Interviewer: One residue catches the eye on this target: a tyrosine on a helix, with a second tyrosine right beside it. The protein is a helix-turn-helix domain protein from Lactococcus lactis, from a family best known for binding DNA. The binder is a nanobody, a single antibody domain that reaches its target mainly through three loops, CDR1 to CDR3.

Target sequence: MEYQPNDFLTTDEIAKYYGISKPTVYNRKNDMRLISRFQPAIKFGGRRIRFKELEEFFAYFGTPECRNELNRIKALNRSKK

Starting binder sequence: QVQLVESGGGLVQAGGSLRLSCAASGFTLNNYVQHWYRQAPGKEREWVAAISRSLSYTHYADSVKGRFTISRDNAKNTVYLQMNSLKPEDTAVYYCNVKGPGYRLGGGSYWGQGTQVTVSS

Structure prediction before any mutation:
Amino acid sequence: MEYQPNDFLTTDEIAKYYGISKPTVYNRKNDMRLISRFQPAIKFGGRRIRFKELEEFFAYFGTPECRNELNRIKALNRSKK
Amino acid sequence: QVQLVESGGGLVQAGGSLRLSCAASGFTLNNYVQHWYRQAPGKEREWVAAISRSLSYTHYADSVKGRFTISRDNAKNTVYLQMNSLKPEDTAVYYCNVKGPGYRLGGGSYWGQGTQVTVSS
Repeated sequence: MEYQPNDFLTTDEIAKYYGISKPTVYNRKNDMRLISRFQPAIKFGGRRIRFKELEEFFAYFGTPECRNELNRIKALNRSKK
Repeated sequence: QVQLVESGGGLVQAGGSLRLSCAASGFTLNNYVQHWYRQAPGKEREWVAAISRSLSYTHYADSVKGRFTISRDNAKNTVYLQMNSLKPEDTAVYYCNVKGPGYRLGGGSYWGQGTQVTVSS
């Protein structure tokens, strides 16, 4: 399936397109929600995500910078409890 | 056969420029996220840049932002690293790397054998 930049994908479409499990999609989606530039791409209560931000995020996810950013955000959220 | 071959390394004076190439064979680059890494003698391998599978979204390490540009030519199945304003601390073996979709660091990836870049002061 070939997607256009402004297409919105369901969890099933993401799992099939990227060859990953649905639990993994939920984990990626949760990580995207934590990062302010990606959060707006998640629509319909989290049921759909815009393709262009998925492509950008999946490239970023594999970088040390993304890991450091997510770790920092998650640590901060834990300290607020 | 799946293969990544880096080229374009060499000796260059500080302030100079160099363009690295990574040619892929046996698979299509645009199915993978492409990365450049580098490793200086006695140091751990350091991530440098990434480009998305499609739409050409790029990410850079802070140490190279504004000086290095990653790009891809799908027709040539080749990824590039344009390195400008080179500094002696950029001296390293540069590695091309591709990662499958949804990949975490450390698994499901292919590496080239590297190309040496040496920046003299």

Residues are counted straight along each chain as shown. Where does the starting binder sit?

Designer: The tyrosines are the target's Y17 and Y18. In the model, binder R53 in CDR2 hydrogen-bonds to Y17, while P101 in CDR3 packs on Y18. The rest of CDR2 runs along a target helix: S54 hydrogen-bonds to E55, L55 fills a patch made by P5, F51, K52 and E55, and H59 reaches the backbone of E56. Structures and outcomes here are all computed from modelled interfaces; no experiment stands behind them.

Interviewer: The first step combines S54R/Y57F in CDR2 with P101A in CDR3. Verdict on S54R/Y57F/P101A?

Designer: Beneficial, by prediction, so it becomes the reference. S54 bonds to E55 through both backbone and side chain; R54 keeps the backbone bond and lays its longer side chain against E55. F57 still covers K52 and E56 and adds E55. A101 keeps Y18, adds F58 and gains a backbone bond to R28. Opposite charges at R54 and E55 probably suit each other, but the three swaps arrive together, so none earns the credit alone.

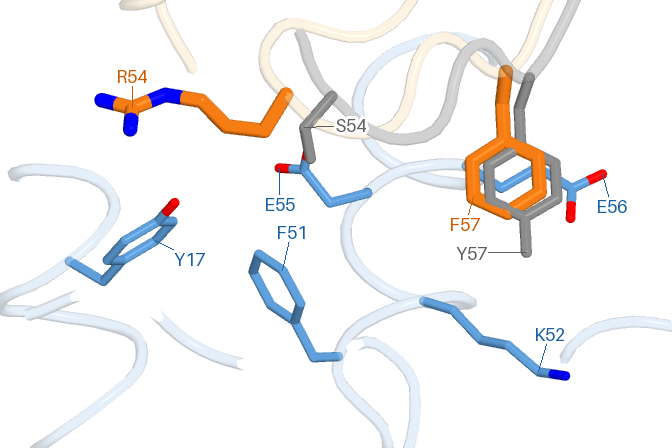
Close-up of S54R and Y57F near target residues Y17, F51, K52, E55 and E56, with the old side chains gray, the new ones orange and the target's residues blue. These views use one predicted model apiece and draw its polar contacts as dashes; some don't hold up in repeat predictions, and the text doesn't count them.

Interviewer: Next, R53W/R54S, two neighbours in CDR2. Does R53W/R54S weaken binding?

Designer: Yes, the prediction is far worse, and the reference stays. R53 bonds to the backbone of Y17 and packs on both tyrosines, while R54 lies on E55. The variant gives no pose reliable enough to read new contacts from. One plausible reason is the loss of two positive charges beside an acidic helix, though the pair can't be separated.

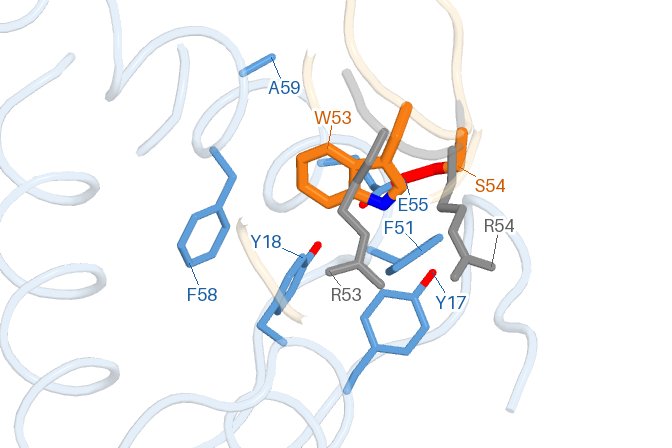
Close-up of R53W and R54S, with target residues Y17, Y18, F51, E55, F58 and A59.

Interviewer: Now F57R in CDR2 with Y103V in CDR3. Is F57R/Y103V an upgrade over the reference for binding?

Designer: No, it's a large predicted downgrade, and the swaps are dropped. F57 packs on K52, E55 and E56; Y103 packs on G62. Again the model can't place the variant dependably. R57 would bring a positive charge close to K52, which may repel it, but Y103V could be just as much to blame.

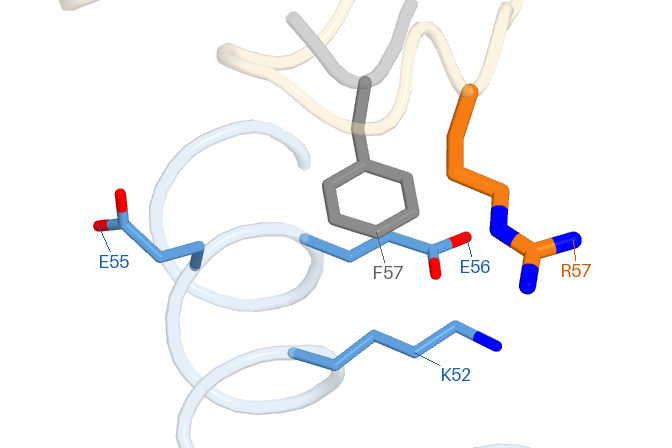
Close-up of F57R beside target residues K52, E55 and E56.

Interviewer: The following step touches all three loops: V33T in CDR1, R54Y in CDR2 and A101K in CDR3. In the computational model, does V33T/R54Y/A101K tighten or loosen the complex with the target?

Designer: It loosens the complex, by a wide margin, so the reference holds. V33 packs on A59, R54 on E55, and A101 sits against Y18 and F58. With no trustworthy pose for the variant, its contacts stay unknown. K101 would put a charge where a small nonpolar residue meets two aromatic rings, a likely poor match, but any of the three could be responsible.

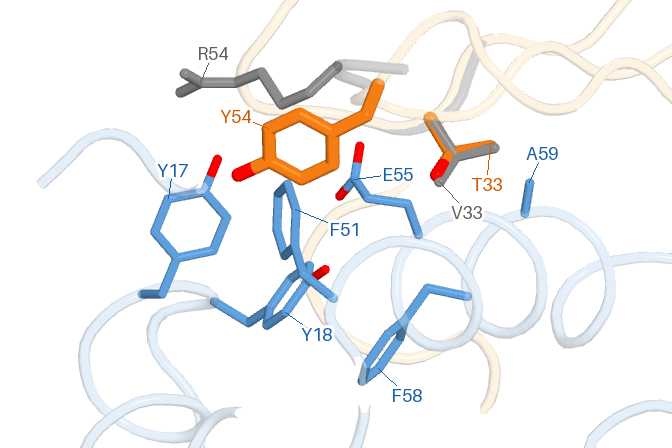
Close-up of V33T and R54Y, with the variant laid onto the earlier design's pose, near target residues Y17, Y18, F51, E55, F58 and A59.

Interviewer: L55T/F57L changes two more CDR2 residues. Does L55T/F57L undermine what the reference already does well against the target?

Designer: Yes, the model says it does, and badly; neither swap is kept. L55 fills the patch of P5, F51, K52 and E55, and its backbone bonds to E55. F57 covers K52, E55 and E56. The variant's own placement is too uncertain to describe. Threonine is smaller and more polar than leucine, so it probably fills that patch less well, but F57L changes at the same time.

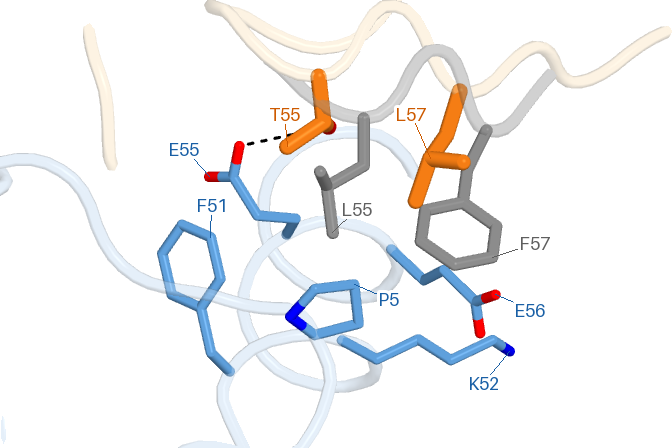
Close-up of L55T and F57L, with target residues P5, F51, K52, E55 and E56.

Interviewer: Over to CDR3, with Y103L/L105T. Verdict on Y103L/L105T?

Designer: Beneficial, the model predicts, and both swaps join the reference. On direct contacts this looks like a loss: Y103 gives up its packing on G62 for a light touch on I20, F61 and G62, and T105 lets go of T24. Between them, though, G102 now makes backbone bonds to R28 and to F58. Those bonds may outweigh what is lost, including A101's bond to R28.

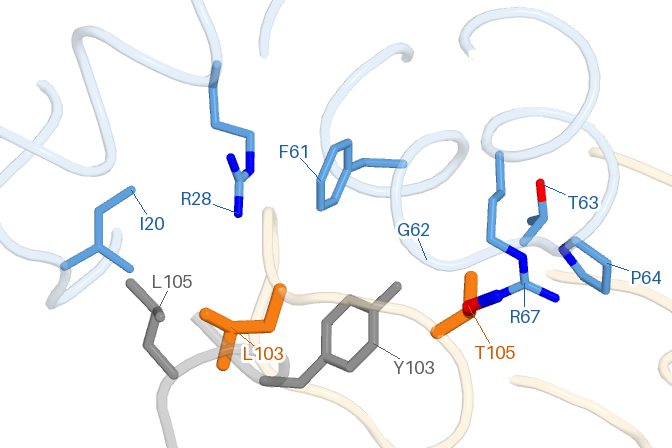
Close-up of Y103L and L105T, with target residues I20, R28, F61, G62, T63, P64 and R67.

Interviewer: T28I in CDR1 comes with R53N in CDR2. Does T28I/R53N weaken binding?

Designer: No, predicted binding looks about the same, and the reference is unchanged. Position 28 has no steady contact before or after. N53 loses the bond to Y17's backbone and only grazes Y18 and E55, while S52 picks up a bond to E55. That new bond may partly compensate.

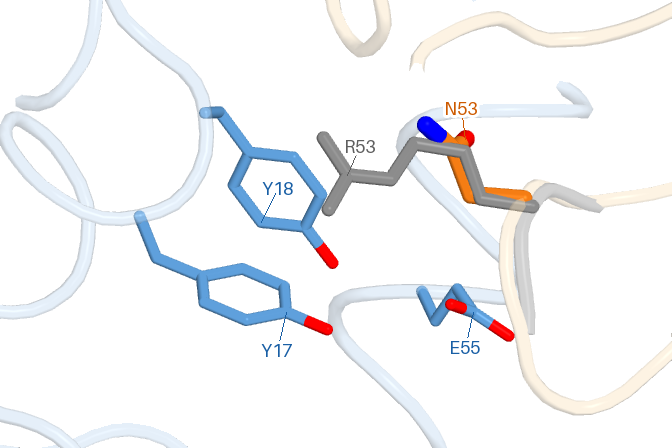
Close-up of R53N near target residues Y17, Y18 and E55.

Interviewer: G102N/T105S stays within CDR3. Is G102N/T105S an upgrade over the reference for binding?

Designer: No, it's a predicted downgrade, and it goes no further. N102 packs on T24 and bonds to R28 through its side chain, but both of G102's backbone bonds are gone. S105 actually gains contacts, with a backbone bond to G62 and packing on T63 and P64. The lost bond to F58 may cost more than these gains return.

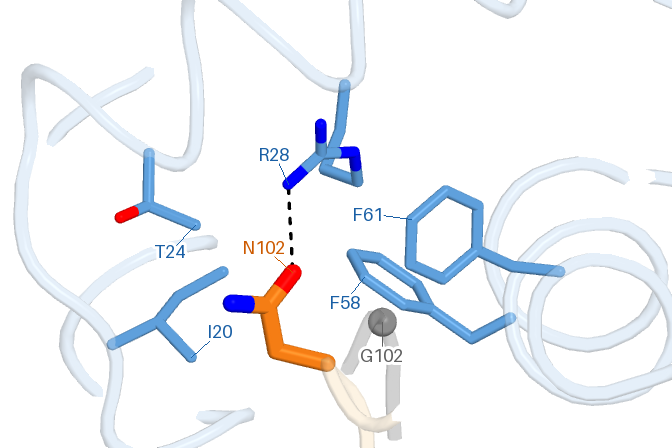
Close-up of G102N, with target residues I20, T24, R28, F58 and F61.

Interviewer: Three CDR3 swaps come next: G100K/T105P/G107E. In the computational model, does G100K/T105P/G107E tighten or loosen the complex with the target?

Designer: It loosens the complex, so the reference stands. K100 reaches the backbone of G19, P105 packs on G62, and E107 touches nothing steadily. Meanwhile G102 loses its bond to F58, and binder R104 comes close to R28, where like charges should repel. Which swap is behind the drop is unclear.

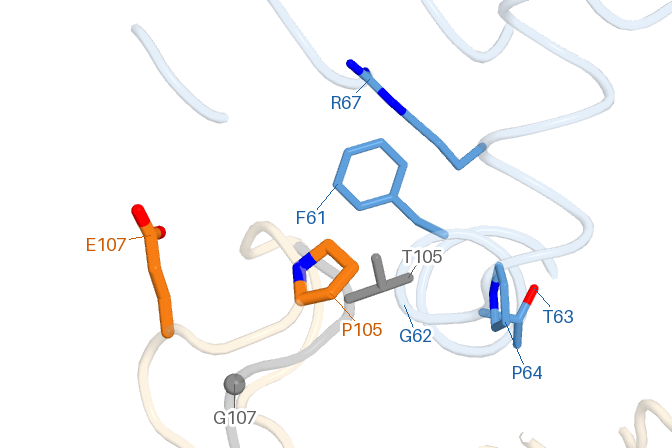
Close-up of T105P and G107E, with target residues F61, G62, T63, P64 and R67.

Interviewer: Then take G100K alone. Does G100K undermine what the reference already does well against the target?

Designer: No, it keeps pace in the prediction, without earning a place. G100 has no steady contact; K100 bonds to G19's backbone. One added bond at the edge apparently buys little. It also suggests that the previous step's drop needs T105P, G107E or the combination.

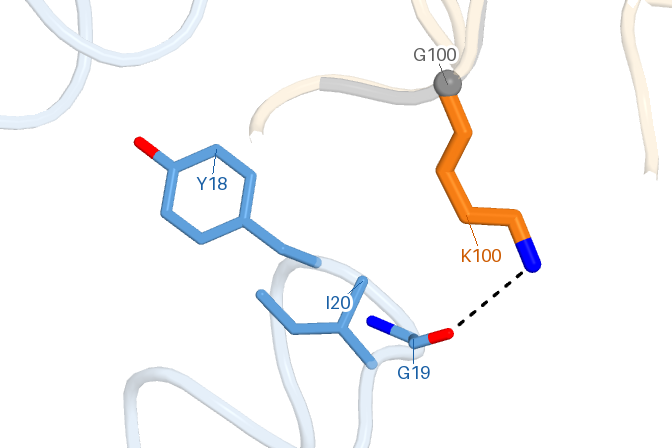
Close-up of G100K, with target residues Y18, G19 and I20.

Interviewer: Back in CDR2, R53G/F57L. Verdict on R53G/F57L?

Designer: Neutral, as predicted, so the reference doesn't move. G53 loses the Y17 bond and the tyrosine packing, barely reaching E55. L57 keeps K52 and E56 but not E55, and S52 gains a bond to E55. Leucine is still nonpolar, which may be why it is tolerated here.

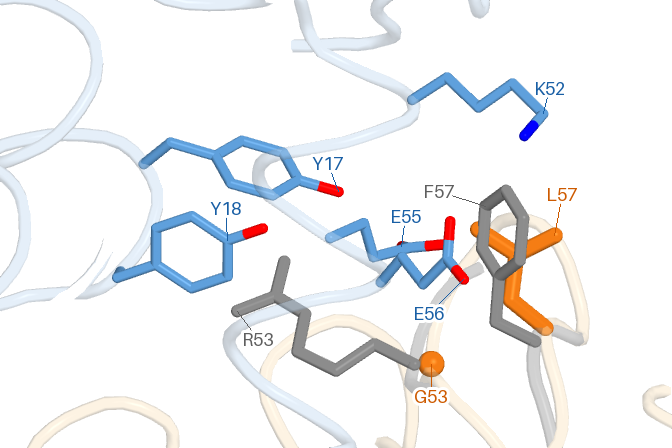
Close-up of R53G and F57L, with target residues Y17, Y18, K52, E55 and E56.

Interviewer: R53N returns, this time without T28I. Does R53N weaken binding?

Designer: Yes, the model now calls it far worse, and R53 stays. N53 keeps Y18 but loses Y17, although R54 moves onto Y17 and S52 bonds to E55. G102's bond to F58 also disappears, which may contribute. The contacts don't explain why the same swap held level alongside T28I, so the size of this penalty is doubtful.

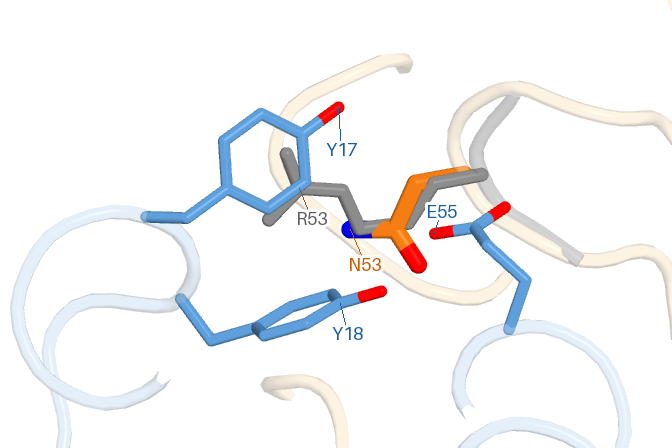
Close-up of R53N on its own, with target residues Y17, Y18 and E55.

Interviewer: S56G is a single swap in CDR2. Is S56G an upgrade over the reference for binding?

Designer: Yes, it's a predicted upgrade, and G56 enters the reference. Neither serine nor glycine has a steady target contact here, and no other contact changes. The contacts therefore don't explain the gain.

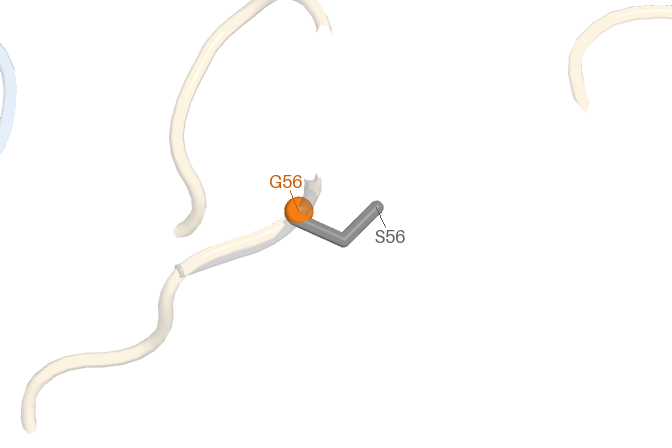
Close-up of S56G, where no target residue is close enough to be drawn.

Interviewer: H35W in CDR1 joins R53Y in CDR2. In the computational model, does H35W/R53Y tighten or loosen the complex with the target?

Designer: It loosens the complex severely, and the reference remains. W35 packs on G62, where H35 only brushes A59, G62 and T63. Y53 loses the backbone bond to Y17 and both tyrosine contacts. R54 leaves E55 for the backbone of Y3, and R104 loses R67. Losing the positive charge at 53 may matter, but H35W isn't isolated.

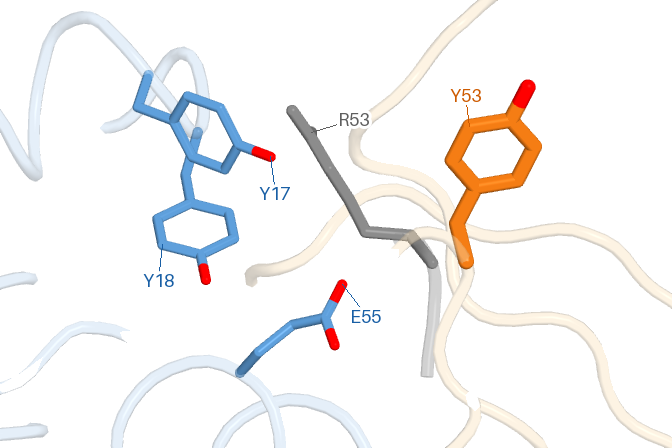
Close-up of R53Y, with target residues Y17, Y18 and E55.

Interviewer: Now G102T, alone in CDR3. Does G102T undermine what the reference already does well against the target?

Designer: Yes, it undermines it, according to the prediction, so G102 stays. T102 packs on I20, but the backbone bonds to R28 and F58 both vanish, and R104 lets go of R67. Glycine has no side chain to get in the way, and that may be what allows those bonds.

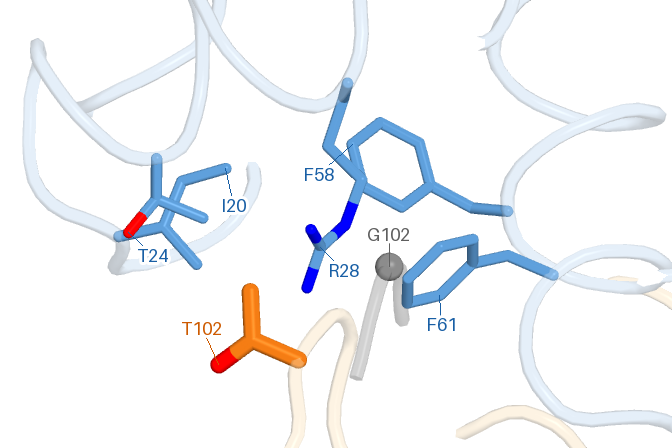
Close-up of G102T, with target residues I20, T24, R28, F58 and F61.

Interviewer: H35M/A50T pairs CDR1 with CDR2. Verdict on H35M/A50T?

Designer: Detrimental, in the model's estimate, and neither is kept. M35 loses H35's light contacts, while T50 trades a touch on T63 for packing on A59. R104 also leaves R67 and nears R28, a like-charge pairing that may hurt. The two swaps can't be told apart.

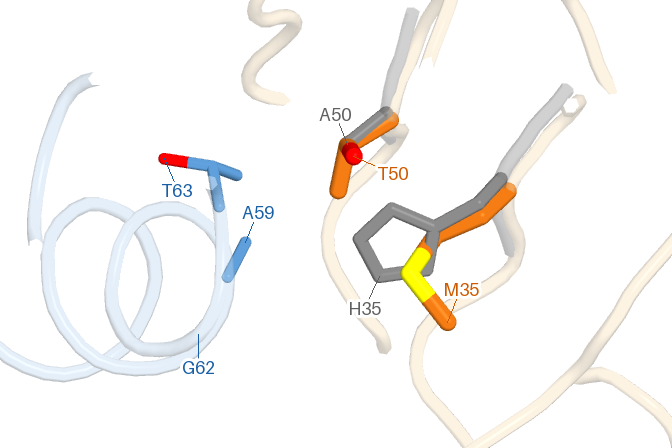
Close-up of H35M and A50T, with target residues A59, G62 and T63.

Interviewer: And H59N, in CDR2. Does H59N weaken binding?

Designer: Yes, predicted binding falls sharply, and H59 stays. H59 bonds to E56's backbone and packs on E56, A59 and Y60; N59 keeps only Y60. Asparagine is smaller and lacks the aromatic ring, which probably explains the lost packing. L55 also loses K52, and G102 loses F58.

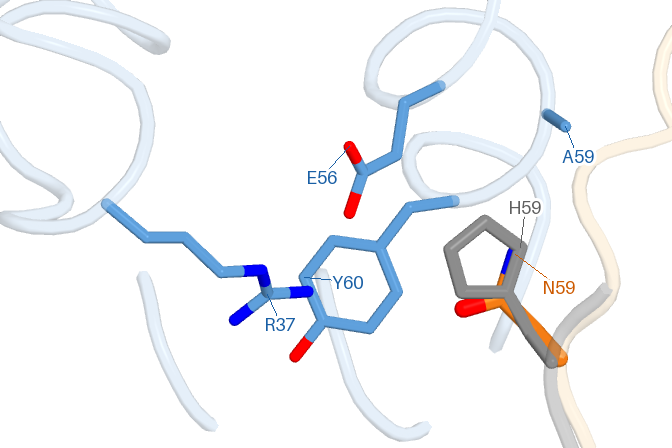
Close-up of H59N, with target residues R37, E56, A59 and Y60.

Interviewer: So which design finishes best?

Designer: The reference that took in S56G. It carries S54R, S56G, Y57F, P101A, Y103L and L105T, and is predicted to be far better than the start.

Final binder sequence: QVQLVESGGGLVQAGGSLRLSCAASGFTLNNYVQHWYRQAPGKEREWVAAISRRLGFTHYADSVKGRFTISRDNAKNTVYLQMNSLKPEDTAVYYCNVKGAGLRTGGGSYWGQGTQVTVSS

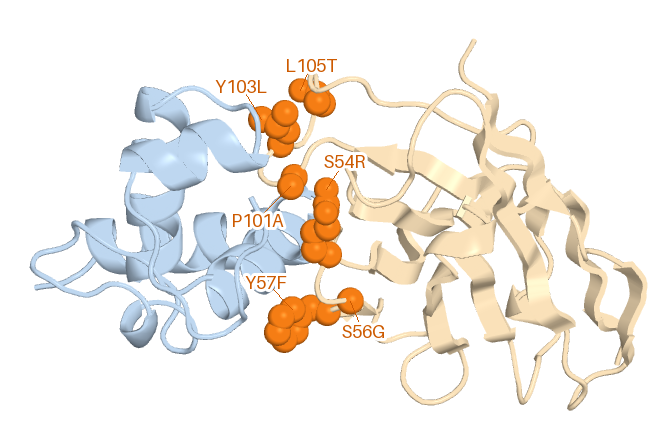
The whole final complex, with the target pale blue, the binder pale orange and the side chains that differ from the start shown as orange spheres.

Interviewer: What does this target want from a binder?

Designer: The predictions favor a CDR2 that lies along the helix carrying E55 and E56. L55 should probably stay large and nonpolar, though its one test included F57L. Position 57 suits a nonpolar side chain: phenylalanine is in the best design, leucine is tolerated in one pairing, and arginine appears only in a failed one. H59 has the clearest case, since its single swap costs so much. R54 fits acidic E55, although its replacements were never tested alone.

At 53, arginine is the safer choice for reaching Y17 and Y18, but asparagine gives conflicting results and glycine holds level beside F57L. In CDR3, the predictions favor glycine at 102, where both asparagine and threonine cost backbone bonds, and a small residue at 101 against Y18 and F58. Avoid judging a swap by its new contacts alone: several variants gain some and still rank worse. And keep G56, while admitting that its benefit is unexplained.